Client: The target is an HTH cro/C1-type domain-containing protein from Bacillota, possibly just one domain of it, and the binder is a nanobody.

Target sequence: MYIGDIIKAFREEHQLSQETFAAKAGLTVSEINTLEQNFQDGSSTPVPVAIRQIKGIAQAMEQPMPVIMSQIPSNQQVVVNVVAESDQPHAK

Starting nanobody: QVQLVESGGGLVQAGGSLRLSCAASESISSIDYIGWFRQAPGPEREFVATIEISDGTTYYRNSVKGRFTISRDNAKNTVYLQMNNMKPEDTAVYYCAALKIMGSSDNPWALYWGQGTQVTVSS

Predicted complex (target, then binder):
């Protein structure tokens, strides 16, 4: 199942709005809405999902991450939510 | 590449107990989650139990809480599933699963599976 299908099925089972689910996940409503579309606009390419977003979704569903990750199809790209951790020293 | 080898499966009567083992080819401390899924006849594997290695938090499927206990032995790189008060609906192939979150843009995560071990609970 695409991650958007997983989210939508959970929300519908528990009668949650996108807004309530997003708050539980520590994500924005825009992020949840984008993921639930499953595909990028005008394409058959699945919307990519960040590891940070999967962590939040797992928390909202009260499931450990392996449960969510085992369901994601190989053609839905999982991306790293990269934090800029390597700064060059300002002073040489 | 993590290799996982399950053992301890077999036939047990309802109400009985069985202990599964999962030996990992590398240190458990390098793994983010390690635990168990199971598959009865049918297409889907269902979650059973896992340990989040960083803090030792355990997670269980609701239908096994109070009957199954997941544990680890870091010295042996092994995770155990103690299954007590077993029921016919516990009959399945049990798979060890390990999740590594690597954080690389090319390879951000991997989920490794063992070969599976059959557990059969007779009524």
């Amino acid at each position: 199942m695409y991650i958007g299908d997983i989210i939508k099925a959970f929300r519908e089972e528990h009668q949650l709005s996108q807004e309530t689910f997003a708050a539980k996940a520590g994500l924005t409503v825009s992020e949840i809405n984008t993921l639930e579309q499953n595909f990028q606009d005008g394409s058959s390419t699945p919307v990519p999902v960040a590891i940070r977003q999967i962590k939040g979704i797992a928390q909202a569903m009260e499931q450990p991450m392996p449960v969510i990750m085992s369901q994601i199809p190989s053609n839905q790209q999982v991306v790293v939510n990269v934090v800029a951790e390597s700064d060059q020293p300002h002073a040489k | 590449q993590v290799q996982l080898v399950e053992s301890g499966g077999g036939l047990v009567q309802a109400g009985g107990s069985l202990r599964l083992s999962c030996a990992a080819s590398e240190s458990i401390s390098s793994i983010d989650y390690i635990g168990w899924f199971r598959q009865a006849p049918g297409p889907e594997r269902e979650f059973v139990a896992t340990i989040e290695i960083s803090d030792g938090t355990t997670y269980y499927r609701n239908s096994v809480k109070g009957r199954f206990t997941i544990s680890r032995d870091n010295a042996k790189n092994t995770v155990y599933l103690q299954m007590n008060n077993m029921k016919p609906e516990d009959t399945a192939v049990y798979y060890c699963a390990a999740l590594k979150i690597m954080g690389s843009s090319d390879n951000p995560w991997a989920l490794y599976w063992g070969q599976g071990t059959q557990v059969t609970v007779s009524s």

What is the site like?

Consultant: It is a mostly hydrophobic patch of helix and loop, centred on target Pro64 to Ser70 and including target Ile51 and Val78. Numbering is sequential along each chain, not by an antibody scheme. Every structure and binding effect here is computed, not measured.

Client: What do the nanobody substitutions Tyr59 to Trp and Trp109 to Gly do?

Consultant: Predicted affinity rises, making this mutant the best design so far. In CDR2, Trp59 keeps tyrosine's contact with target Pro64 and adds target Glu62 and Gln63. In CDR3, Gly109 gives up packing against target Met69 and Val78, but binder Pro108 reaches target Val80, and binder Leu111 gains target Pro66 and Met69. Removing bulk may let the loop settle closer.

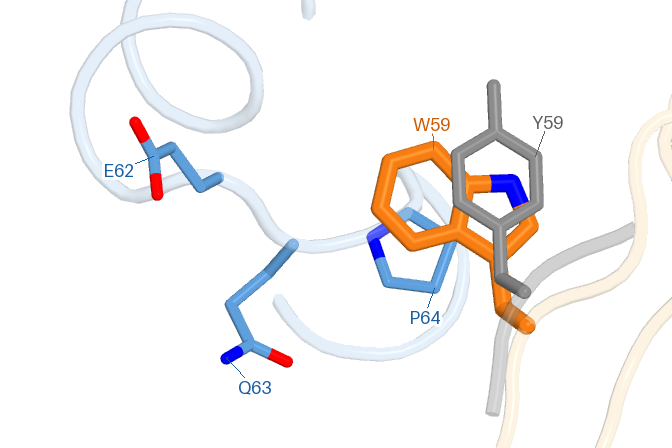
Tyr59 to Trp beside target Glu62, Gln63 and Pro64, with the old side chain gray, the new one orange and target residues blue. Here and below, any dashes link polar atoms that lie close in one sampled model; the text follows the consensus of the predictions, so the two can differ.

Client: And adding Glu52 to Lys, Gly103 to Leu, Ser105 to Gly and Pro108 to Gly?

Consultant: A predicted gain, so all four join the best design so far. Pro108 lies against target Val78, Val79 and Val80, whereas Gly108 makes a backbone-to-backbone hydrogen bond with target Val78. Glycine's flexibility and amide hydrogen may allow this, though no substitution is isolated. Binder position 52, in CDR2, has no steady contact either way, and 103 and 105 still only graze target Val80. Binder Trp59 loses its added contacts, and binder Tyr33 leaves target Pro64.

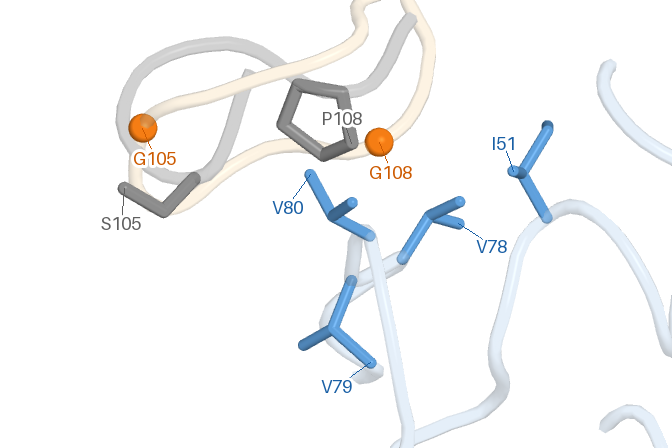
Pro108 to Gly and Ser105 to Gly, with target Ile51, Val78, Val79 and Val80.

Client: From there, what about Thr50 to Ile and Leu111 to Asn?

Consultant: Predicted binding is far weaker, with no reliable placement of the nanobody. Thr50 in CDR2 normally meets target Pro64, and Leu111 in CDR3 covers target Pro66, Met69 and Ser70. Polar asparagine probably suits that patch poorly.

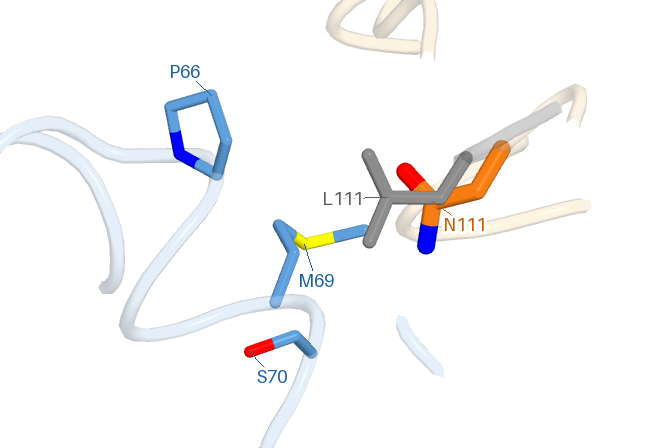
Leu111 to Asn laid onto the earlier pose, with target Pro66, Met69 and Ser70.

Client: Trp59 to Tyr, Asp106 to Gly, Gly108 to Pro and Ala110 to Ser?

Consultant: The predicted effect is negative. Proline touches target Ile51 and Val78 to Val80 but forfeits the backbone hydrogen bond, which may matter more. Gly106 loses aspartate's faint contacts, and binder Ile101 leaves target Ile51.

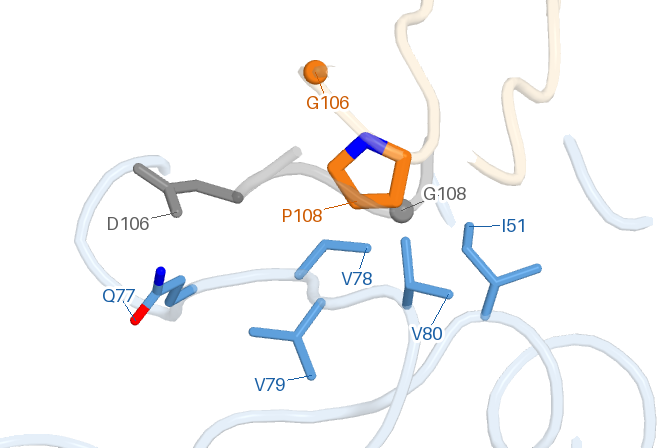
Gly108 to Pro and Asp106 to Gly, with target Ile51 and Gln77 to Val80.

Client: How about Thr50 to Leu with Gly109 to Leu?

Consultant: Predicted affinity falls sharply. Leu50 adds target Pro66, and Leu109 presses against target Ile51, Met65, Met69 and Val78, where glycine makes little contact. Yet binder Tyr33, Phe47 and Leu111 all lose contacts, suggesting that the bulk displaces them.

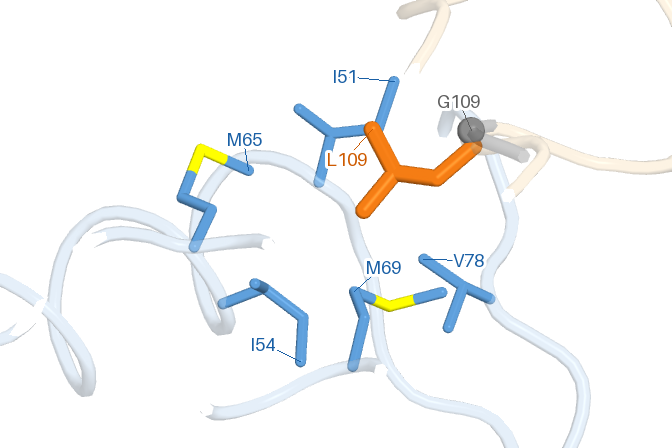
Gly109 to Leu, with target Ile51, Met65, Met69 and Val78.

Client: Trp59 to Tyr, Asp106 to Leu, Gly108 to Asp and Leu111 to Phe?

Consultant: A large predicted loss. Tyr59 and Phe111 keep their predecessors' partners, but Leu106 and Asp108 make no steady contact, and the hydrogen bond to target Val78 disappears. A charge at binder position 108 may be unwelcome beside the target's valines.

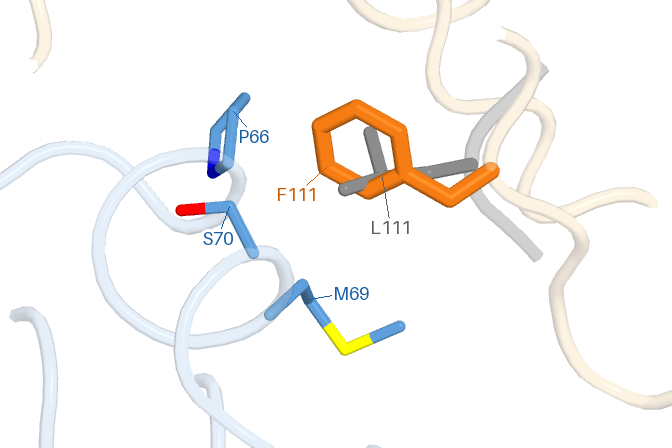
Leu111 to Phe, with target Pro66, Met69 and Ser70.

Client: What happens with Ser104 to Tyr, Asn107 to Thr, Gly109 to Arg and Leu111 to Ile?

Consultant: By the model, this mutant is much less likely to bind. Arg109 gains hydrogen bonds to the backbone of target Met69, Ile72 and Pro73. However, Ile111 retains only target Met69, and binder Ile101 loses target Met65. The new bonds apparently cannot make up for the lost packing.

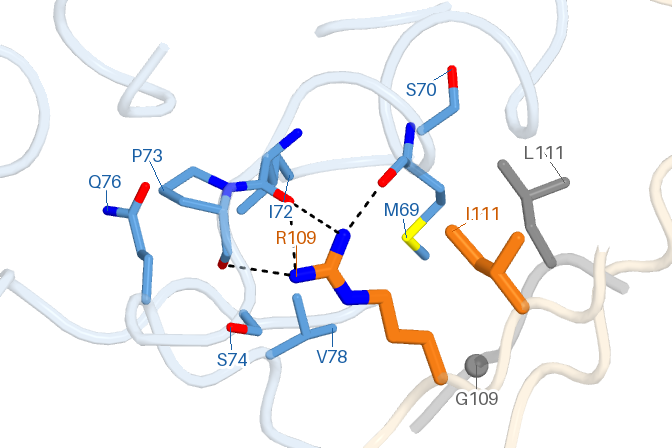
Gly109 to Arg and Leu111 to Ile, with target Met69, Ser70, Ile72, Pro73 and Val78.

Client: And Gly109 to Phe with Leu111 to Ile?

Consultant: The predicted effect is strongly negative. Phe109 rests on target Met69 and Val78, while Ile111 lacks leucine's contact with target Pro66. Either the ring's bulk or isoleucine's branching near the backbone could spoil the fit.

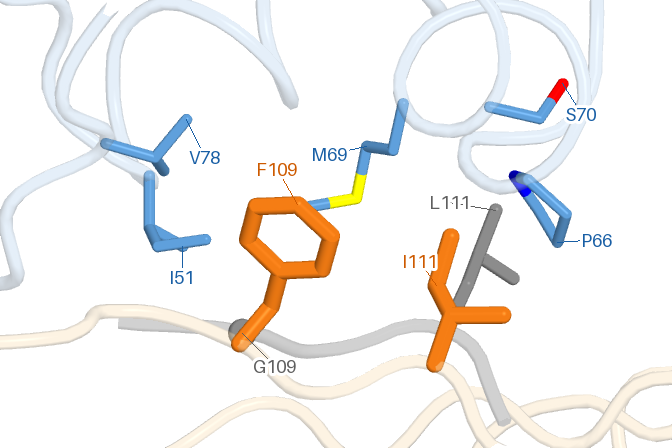
Leu111 to Ile and Gly109 to Phe, with target Ile51, Pro66, Met69, Ser70 and Val78.

Client: Trp59 to Tyr with Leu103 to Phe?

Consultant: Predicted binding is essentially unchanged, so the best design so far stays. Either ring at binder position 59 covers target Pro64, and either residue at 103 merely brushes target Val80. Binder Leu111 loses target Pro66, so that contact alone seems dispensable.

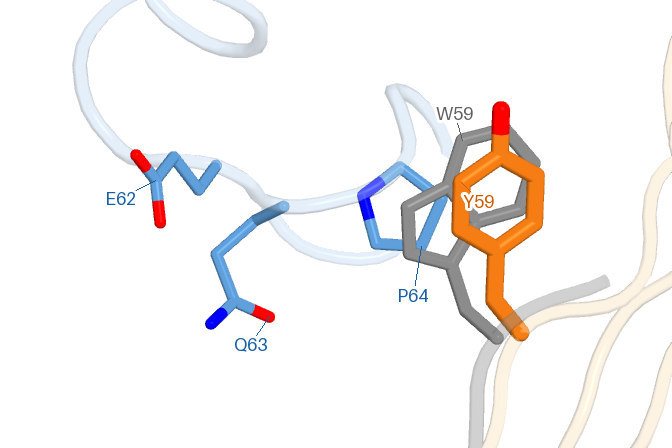
Trp59 to Tyr, with target Glu62, Gln63 and Pro64.

Client: What of Gly109 to Ser and Ala110 to Pro?

Consultant: Predicted affinity falls steeply. Ser109 makes firmer contact with target Ile51, while binder Ile101 loses that partner and binder Phe47 leaves target Pro64. Pro110, like alanine, only skims target Met69. Both substitutions restrict the backbone, which may distort CDR3.

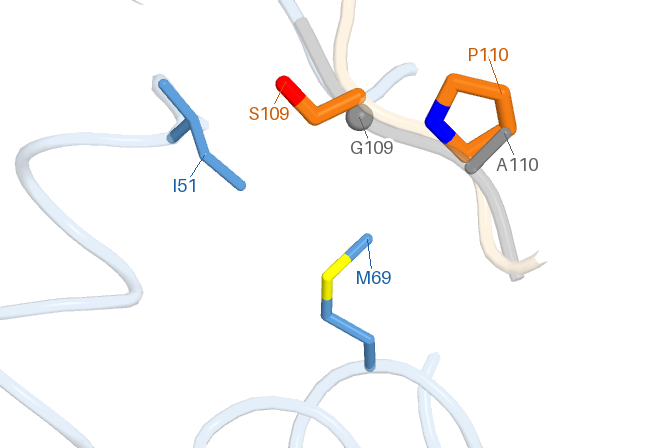
Gly109 to Ser and Ala110 to Pro, with target Ile51 and Met69.

Client: Tyr33 to Leu, Leu99 to Val, Leu103 to Tyr and Gly108 to Leu?

Consultant: The predicted loss is large, and no dependable complex emerges. Tyr33 in CDR1 and Leu99 in CDR3 normally cover target Met65 and Pro66. Shrinking both may hollow out the interface, though replacing Gly108 could also contribute.

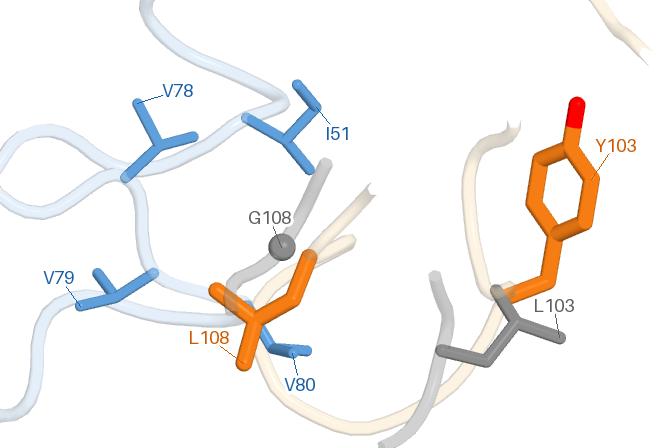
Gly108 to Leu and Leu103 to Tyr laid onto the earlier pose, with target Ile51 and Val78 to Val80.

Client: How do Leu99 to Phe, Asn107 to Asp, Gly108 to Pro and Gly109 to Phe fare?

Consultant: Predicted binding is much weaker. Pro108 and Phe109 add packing around target Ile51 and Val78, but the backbone hydrogen bond goes. Phe99 misses target Met65, and binder Phe37, Ile101 and Leu111 shed contacts, perhaps through crowding.

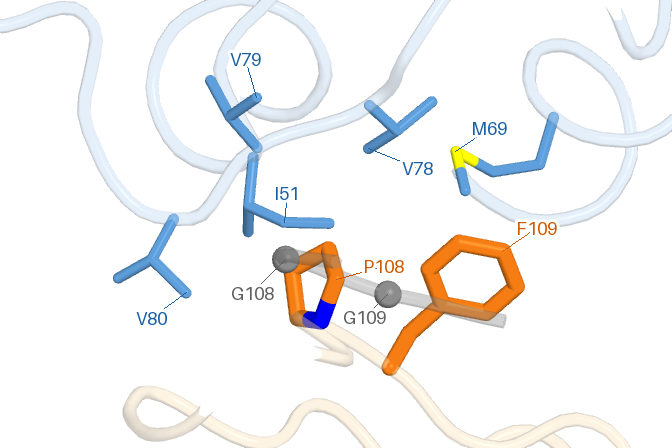
Gly108 to Pro and Gly109 to Phe, with target Ile51, Met69 and Val78 to Val80.

Client: Trp59 to Tyr, Leu103 to Gly, Asn107 to Asp and Leu111 to Ile?

Consultant: That mutant is far less likely to bind, by the model. Ile111 loses target Met69, while the other positions keep their contacts. Leucine's shape may matter, but so small a change does not fully explain the drop.

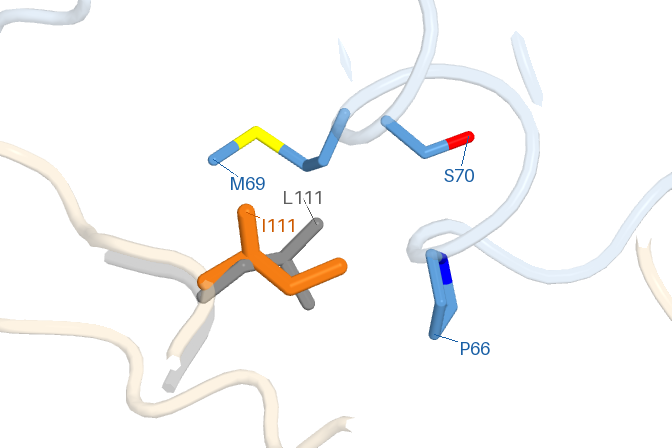
Leu111 to Ile, with target Pro66, Met69 and Ser70.

Client: What about Leu99 to Arg, Asp106 to Gly, Asn107 to Glu and Leu111 to Phe?

Consultant: A large predicted loss, with the nanobody's position uncertain. Leu99 normally nestles against target Met65, Pro66 and Met69, where burying arginine's charge would probably be costly.

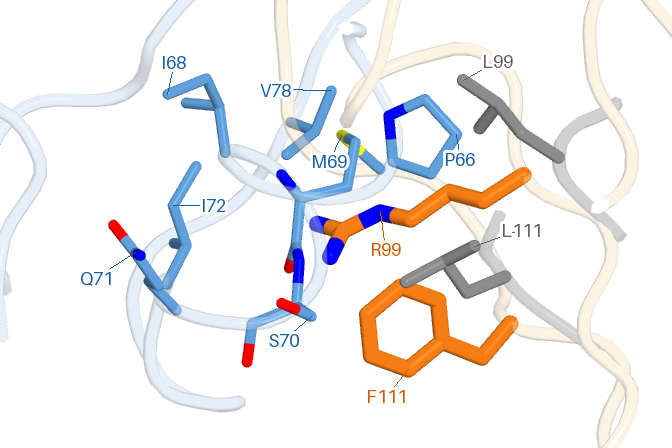
Leu99 to Arg and Leu111 to Phe laid onto the earlier pose, with target Pro66, Met69, Ser70 and neighbours.

Client: Trp59 to Tyr with Gly108 to Ser?

Consultant: Predicted affinity falls a long way. Tyr59 still covers target Pro64, but Ser108 trades the hydrogen bond for glancing contact with target Val78 and Val79. Since Tyr59 is tolerated alongside Phe103, serine is the likelier cause, perhaps because the loop needs a backbone shape that favors glycine.

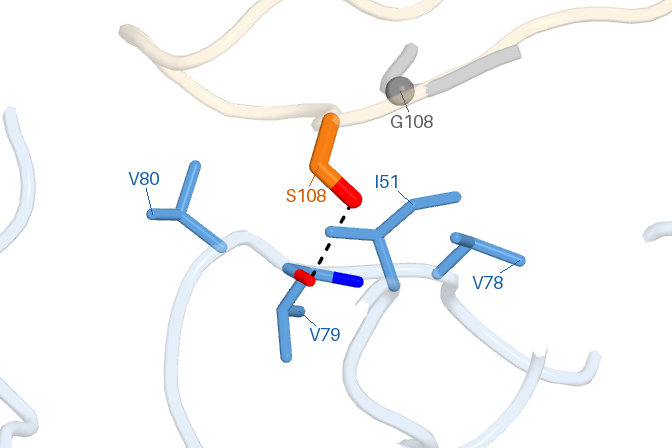
Gly108 to Ser, with target Ile51 and Val78 to Val80.

Client: Ile101 to Ala, Asn107 to Gln, Gly108 to Ala and Ala110 to Val?

Consultant: The predicted effect is severely negative, and no trustworthy arrangement is found. Ala101 is probably too short to replace isoleucine against target Ile51 and Met65, and Ala108 may disturb the bond to target Val78.

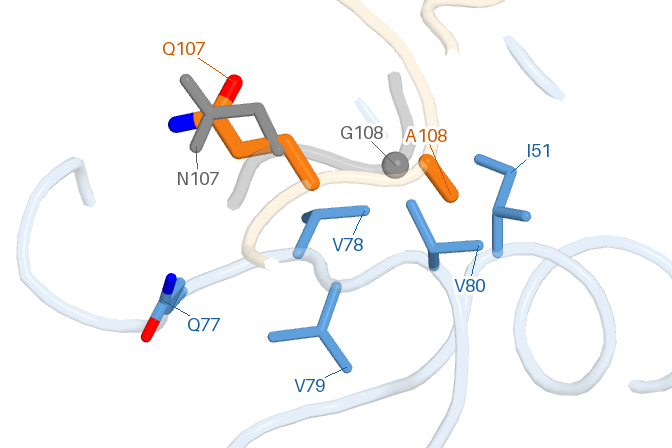
Gly108 to Ala and Asn107 to Gln laid onto the earlier pose, with target Ile51 and Gln77 to Val80.

Client: Which design is best overall?

Consultant: The second mutant, whose predicted binding is stronger than the starting nanobody's, with a confidently modelled interface. It carries Glu52 to Lys, Tyr59 to Trp, Gly103 to Leu, Ser105 to Gly, Pro108 to Gly and Trp109 to Gly.

Final sequence: QVQLVESGGGLVQAGGSLRLSCAASESISSIDYIGWFRQAPGPEREFVATIKISDGTTWYRNSVKGRFTISRDNAKNTVYLQMNNMKPEDTAVYYCAALKIMLSGDNGGALYWGQGTQVTVSS

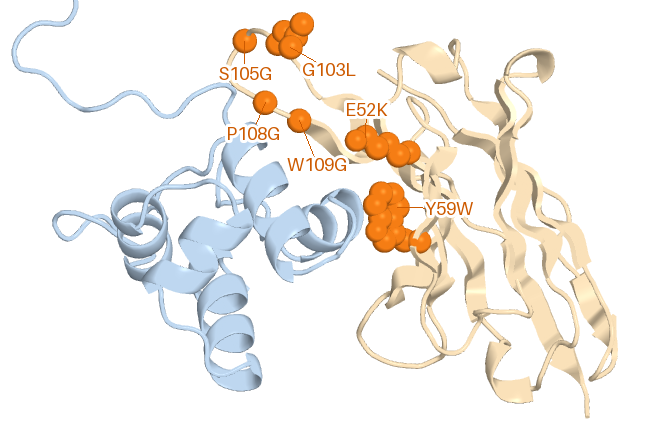
The whole final complex, with the target pale blue, the binder pale orange and side chains that differ from the start as orange spheres.

Client: So what does this target want from a binder?

Consultant: The predictions favor close, mostly hydrophobic cover of target Pro64 to Ser70. That comes from aromatic rings at binder positions 33, 37, 47 and 59, where Trp or Tyr seems acceptable, a small Thr50, and leucines at 99 and 111. Binder Ile101 bridges target Ile51 and Met65. They also favor glycine at binder position 108, for the backbone bond to target Val78, and at 109, apparently to leave its neighbours room.

They disfavor replacing either glycine, enlarging Thr50, shrinking Tyr33 or Ile101, and changing the shape or polarity of Leu99 or Leu111. Because the substitutions come in groups, each preference is an inference. Above all, avoid adding contacts in CDR3 at the expense of the backbone bond or the packing around it.